The target is a winged helix-turn-helix domain-containing protein from Halomonadaceae.

Target sequence: VATLDGTVLELPRRELRLLEGLLLHAGNIAPREMLEGRVFSFGDVGSNALEVYVSRLRKRLQGSCLRIRTFRGLGYRLEEVPG

Starting binder: MSEEEIRATLAFVLRQAEKVKKGGPKEALKAAREVVKKYGFYMVLKALLEFIREAIDYVEENPDEADKALDRVIELLKFFGYVMVAAEEEEENQ

All structures and binding effects here are predictions from modelled interfaces, not measurements.

## Variant 1: positions 56 and 67

I56F+D67L is predicted to be deleterious, so the starting design remains the incumbent. I56, on the binder's third helix, rests against target L16 and R17, while D67, on the fourth, only grazes target P12. The variant has no reliable bound model. An aromatic ring may crowd the space at 56, though either mutation could be responsible.

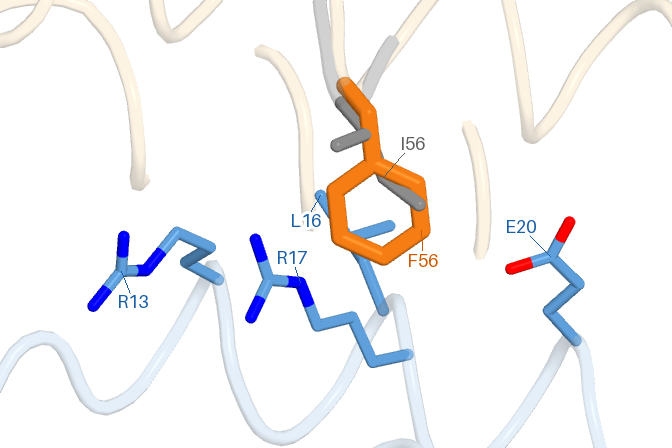
I56F overlaid on the incumbent's pose near R13, L16, R17 and E20, with the old side chain gray, the new one orange and target residues blue. Throughout, dashed lines are the polar contacts of just the one model drawn; a bond that most other predictions lack is treated as absent in the text.

## Variant 2: positions 28 and 56

A28V+I56Q makes the modelled interaction much weaker, with no dependable pose. A28, in the binder's second helix, has no lasting target contact. Glutamine at 56 would put a polar amide against the hydrocarbon of target L16, a plausible cost, although valine at 28 could also disturb the binder's fold.

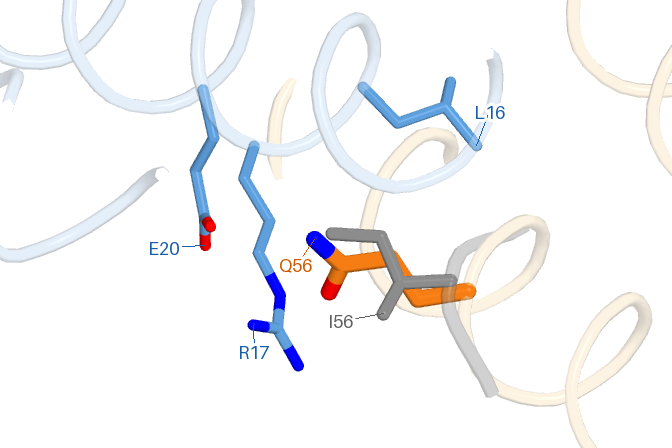
I56Q overlaid on the incumbent's pose beside target L16, R17 and E20.

## Variant 3: positions 49 and 73

L49T+V73I is predicted to be deleterious. In the incumbent, L49 covers target L23 and L24, and V73 meets target L16. Threonine shortens the first side chain and isoleucine enlarges the second. Either might spoil the fit, but the variant's placement is too uncertain to tell.

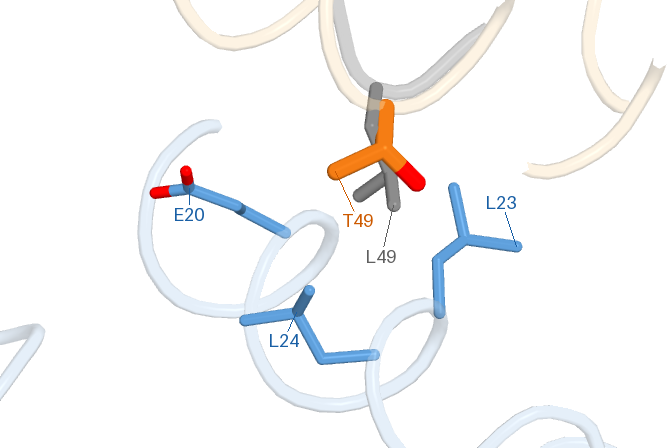
L49T with target E20, L23 and L24.

## Variant 4: positions 59 and 84

With V59Y+M84Y, the modelled interaction gets weaker. V59 lightly brushes target R13 and L16, and M84 lies against target E80 on a strand. The large rings may be hard to accommodate, though no trustworthy pose emerges to show a clash.

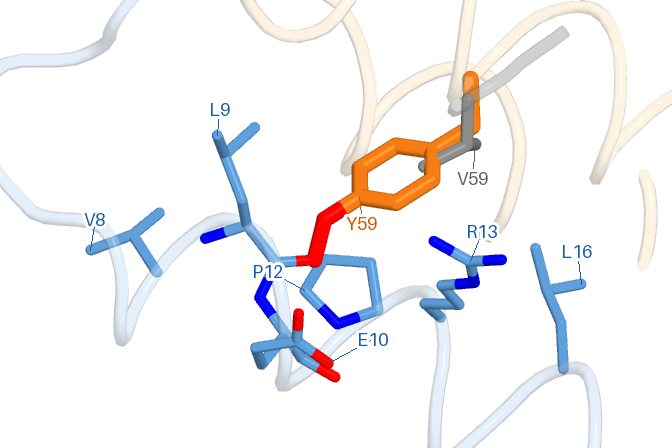
V59Y near target P12, R13 and L16.

## Variant 5: positions 59 and 71

V59R+D71A is predicted to be strongly deleterious, and its docking is unresolved. Alanine removes the salt bridge from D71 to target R60, while the new arginine brings positive charge near target R13. Both changes look electrostatically unfavorable beside these arginines.

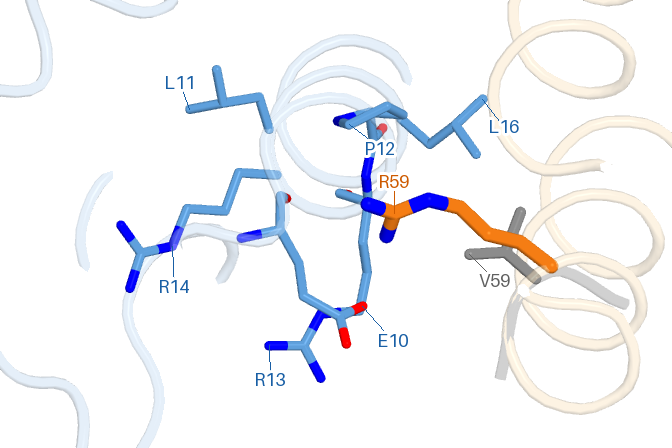
V59R overlaid on the incumbent's pose near target P12, R13, R14 and L16.

## Variant 6: positions 49 and 81

L49W+G81I weakens the modelled interaction. Tryptophan replaces the leucine lying on target L23 and L24, and isoleucine replaces a glycine that skims target C65, L66 and E80. Added bulk at either site could hold the surfaces apart, although the model settles on no clear arrangement.

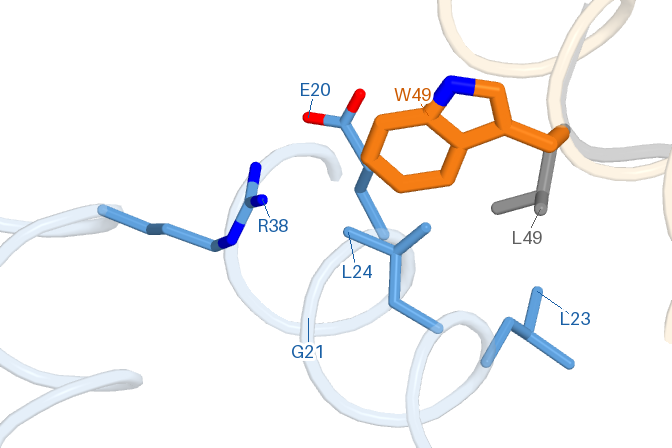
L49W overlaid on the incumbent's pose near target E20, L23, L24 and R38.

## Variant 7: positions 77 and 88

The prediction for L77Q+E88F is deleterious, again without a reliable pose. L77 nestles among target L19, L23, L61 and L66, where an amide would find little to hydrogen bond with. Replacing E88 removes a like charge near target E80, but any relief is probably outweighed by losing that leucine.

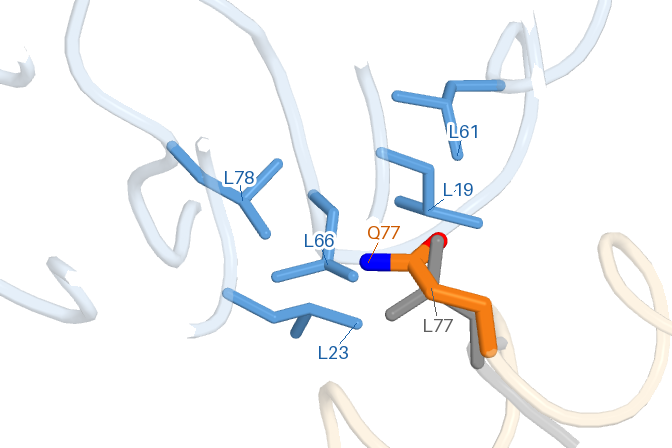
L77Q among target L19, L23, L61, L66 and L78.

## Variant 8: positions 22 and 44

K22N+V44T is predicted to be beneficial and becomes the incumbent. Neither loop position 22 nor position 44, in the third helix, holds a steady contact with the target before or after. Elsewhere, binder P63 now meets target L9. A subtle change in the binder's shape is possible, but the contacts at the mutated sites do not explain the gain.

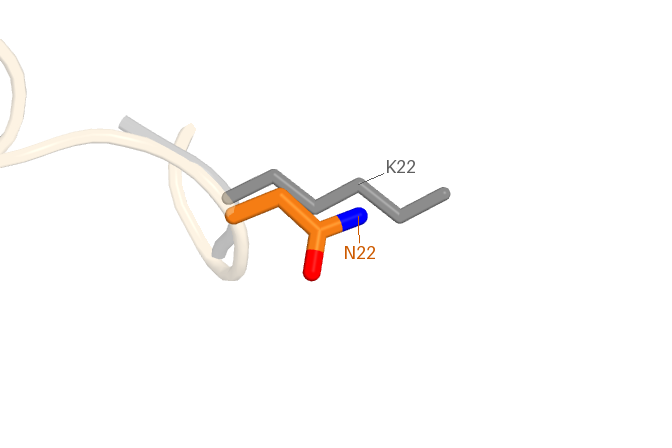
K22N, with no target residue close enough to draw.

## Variant 9: positions 59 and 70

V59Q+L70Y strengthens the modelled interaction, and both mutations are carried forward. Where valine made only glancing contact, Q59 lies against target P12 and R13. Y70 retains leucine's contacts with target E15, L16 and R60 and adds a hydrogen bond to E15.

Binder I52 also picks up target L19 and I56 reaches target R13, while A55 loses target L16. Glutamine offers reach without charge, and tyrosine combines a packing surface with a hydroxyl, so either could contribute.

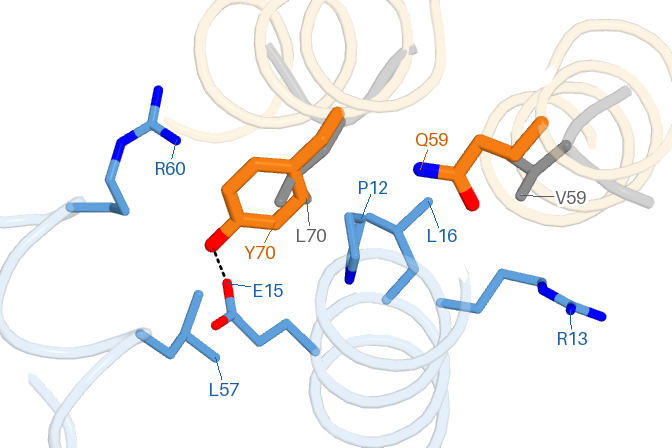
L70Y and V59Q with target P12, R13, E15, L16, L57 and R60.

## Variant 10: positions 1 and 91

M1P+E91K is predicted to be beneficial, making this the new incumbent. Position 1 is the binder's N-terminus and 91 lies late in the fourth helix. Neither engages the target consistently in either design, so the contacts leave this improvement unexplained.

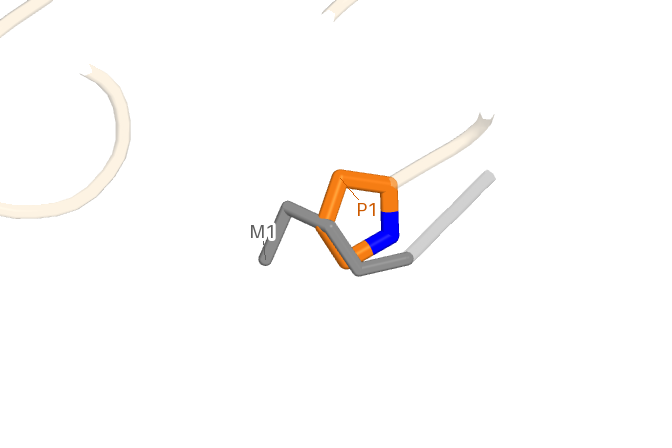
M1P, with no target residue near enough to show.

## Variant 11: positions 45 and 80

The modelled interaction gets weaker with L45Y+F80M. Both original residues lean on target L23. Y45 keeps that contact, hydrogen bonds to the L23 backbone and reaches target A26, but M80 has no stable partner. Among other shifts, binder Q59 trades packing on target P12 for a backbone hydrogen bond. The new bonds may not repay the loss of phenylalanine's cover over L23.

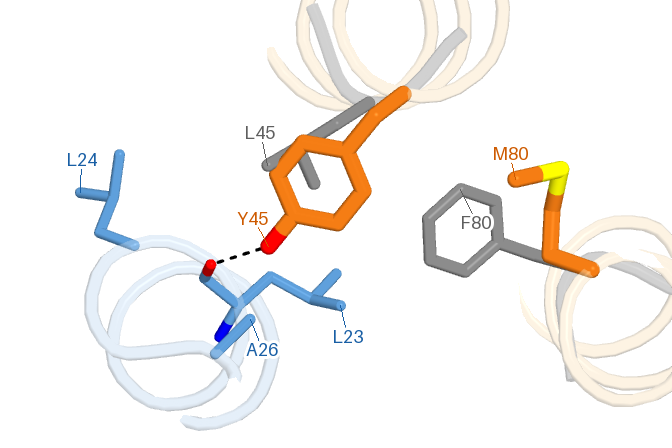
L45Y and F80M beside target L23, L24 and A26.

## Variant 12: positions 52 and 60

I52H+E60Q is predicted to be strongly deleterious. H52 gives up isoleucine's contact with target L19, lying instead against L16 and E20 and hydrogen bonding to the L16 backbone. Q60 still touches target R13 but lacks glutamate's salt bridges to R13 and R17. Lost hydrophobic packing and lost charge pairing are both candidate causes.

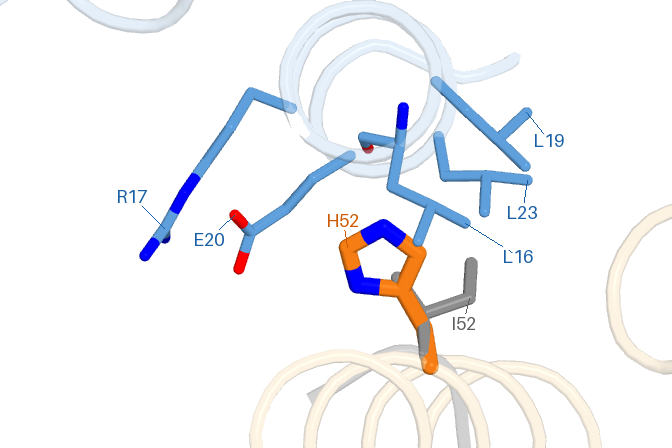
I52H with target L16, R17, L19, E20 and L23.

## Variant 13: positions 66 and 84

A66E+M84N leaves the modelled interaction far weaker, with no convincing bound pose. A66 sits against target P12, a nonpolar contact that may not accept a longer, charged side chain. M84 by now only skirts target L66, L78 and E80, making position 66 the likelier cause, though the pair is not separated.

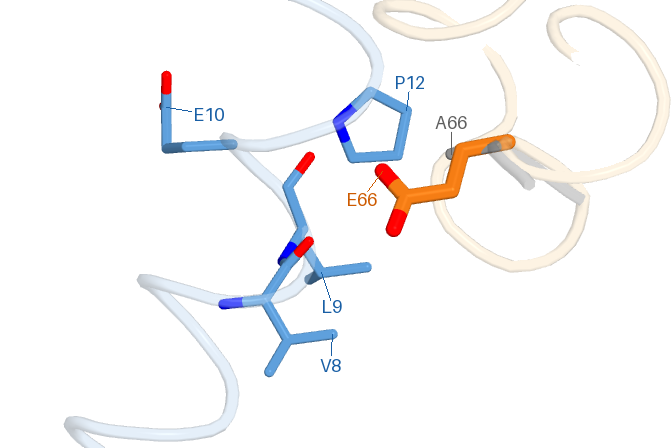
A66E near target V8, L9, E10 and P12.

## Variant 14: positions 49 and 52

L49H+I52N is predicted to be roughly neutral, and the incumbent stays. H49 keeps target L24 but lets go of E20 and L23. N52 hydrogen bonds to the target L16 backbone while preserving contact with L19, which may help offset the losses. Binder L45 gains target A26, whereas Q59, F80 and V85 each shed packing.

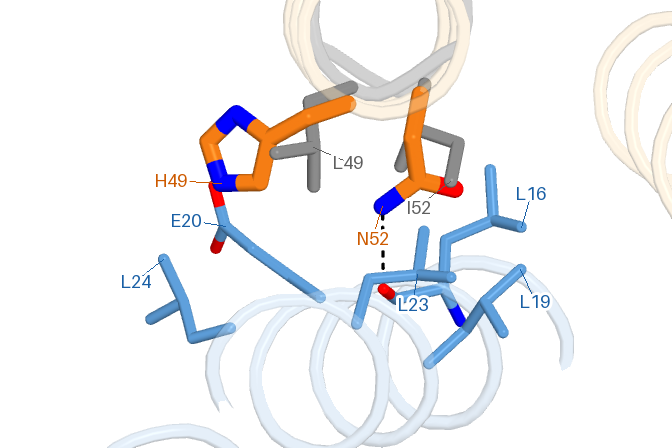
I52N and L49H with target L16, L19, E20, L23 and L24.

## Variant 15: positions 52 and 59

For I52Q+Q59E, the modelled interaction gets much weaker. Like histidine, Q52 bonds to the target L16 backbone and lies on L16 and E20, abandoning L19. E59 keeps target P12 and hydrogen bonds to the R13 backbone, but forms no salt bridge. Binder E60 loses its bridge to target R17, and F80 leaves target L23. Comparison with asparagine suggests that holding L19 matters more than the backbone bond, although the accompanying mutations differ.

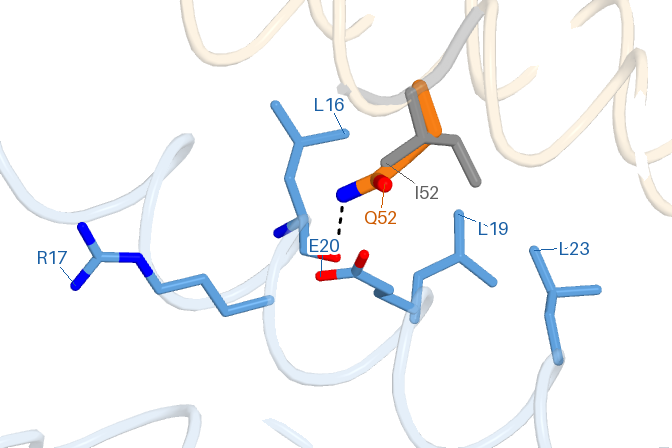
I52Q beside target L16, R17, L19, E20 and L23.

## Variant 16: positions 53 and 60

R53A+E60V comes out about neutral in the prediction and is not kept. Alanine removes the salt bridge to target E20, and valine removes those to target R13 and R17 while still resting on R13. Binder I52 takes over from L49 against E20. These bridges appear dispensable, at least when removed together, which shifts suspicion for the I52H+E60Q result toward histidine.

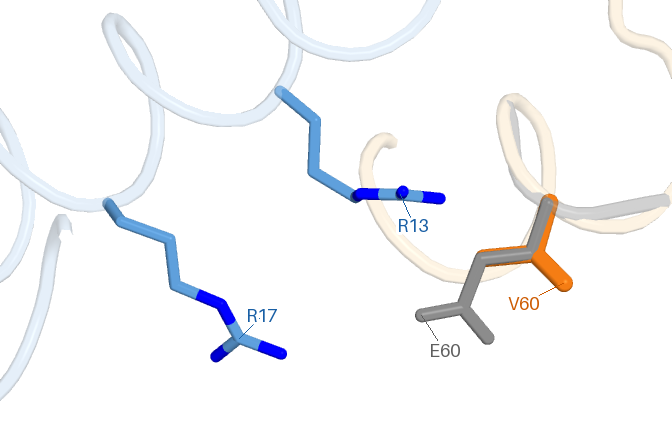
E60V with target R13 and R17.

## Variant 17: positions 60 and 81

E60R+G81I is predicted to be strongly deleterious and yields no reliable pose. Arginine at binder position 60 would face target R13 and R17, and repulsion could cost more than simply losing the bridges. G81I also appears in an earlier weakened variant, so crowding near target C65 and L66 may contribute.

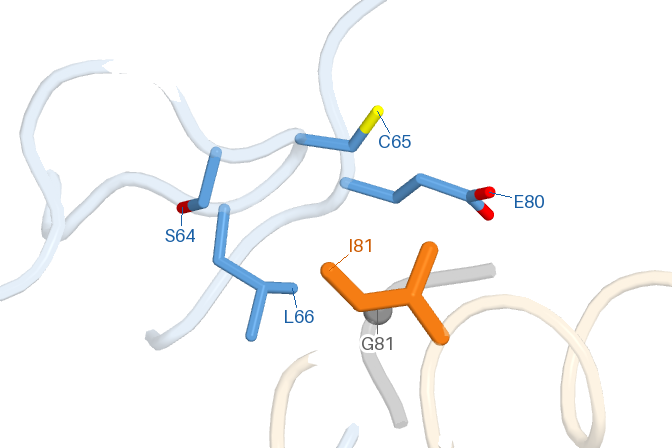
G81I near target S64, C65, L66 and E80.

## Variant 18: positions 56 and 70

I56V+Y70L leaves the modelled interaction essentially unchanged, so the incumbent stands. V56 still meets target L16. L70 covers target P12, E15, L16 and R60 as tyrosine does, without the hydrogen bond to E15, and binder Q59 slips off P12. That bond seems optional, which cautions against crediting tyrosine alone for the V59Q+L70Y gain.

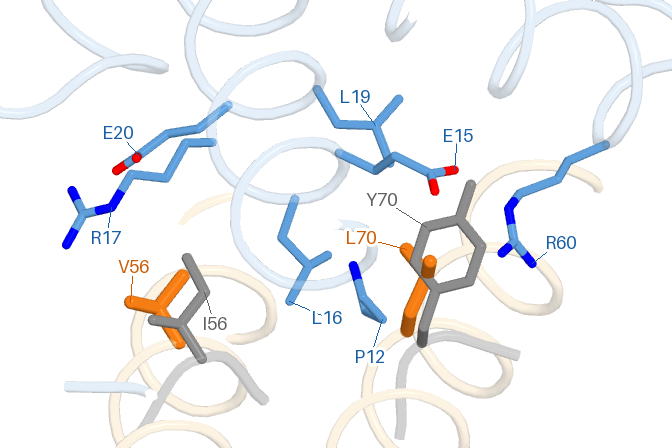
Y70L and I56V with target P12, E15, L16, R17 and R60.

## The best design

The overall best carries M1P+K22N+V44T+V59Q+L70Y+E91K. Its modelled interaction is far stronger than the starting design's, and its interface is confidently predicted.

Final binder: PSEEEIRATLAFVLRQAEKVKNGGPKEALKAAREVVKKYGFYMTLKALLEFIREAIDYQEENPDEADKAYDRVIELLKFFGYVMVAAEEEKENQ

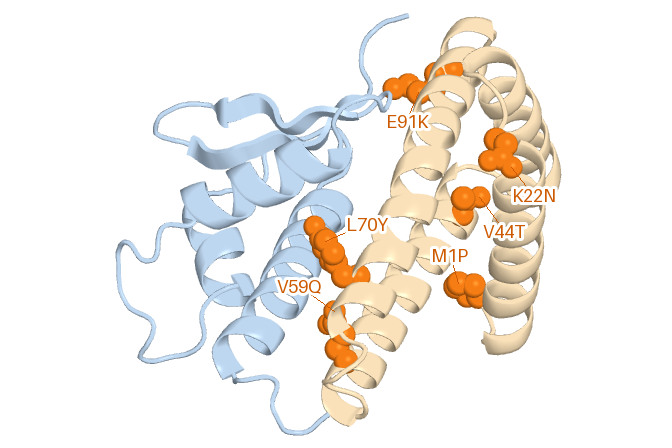
The final complex, with the target pale blue, the binder pale orange and side chains that differ from the start as orange spheres.

## What this target wants

The predictions favor a hydrophobic face, built from the binder's third and fourth helices, over the target's leucines. Binder L77 sits among target L19, L23, L61 and L66, while L45, L48, L49 and F80 gather around target L23. Target L16 takes V73 and a compact branched residue at 56, either isoleucine or valine. Position 52 appears to need a side chain that holds target L19, as isoleucine and asparagine do.

Around that core, the models favor uncharged glutamine at 59, alanine at 66 against target P12, and tyrosine or leucine at 70. The acid at 71 pairs with target R60 and is best retained, while the salt bridges from binder 53 and 60 look jointly expendable.

The predictions disfavor positive charge facing target R13 and R17, glutamine at 52, 56 or 77, histidine at 52, glutamate at 66, and extra bulk at 56 or 81. Because every variant changes two residues, each of these preferences is an inference from paired mutations.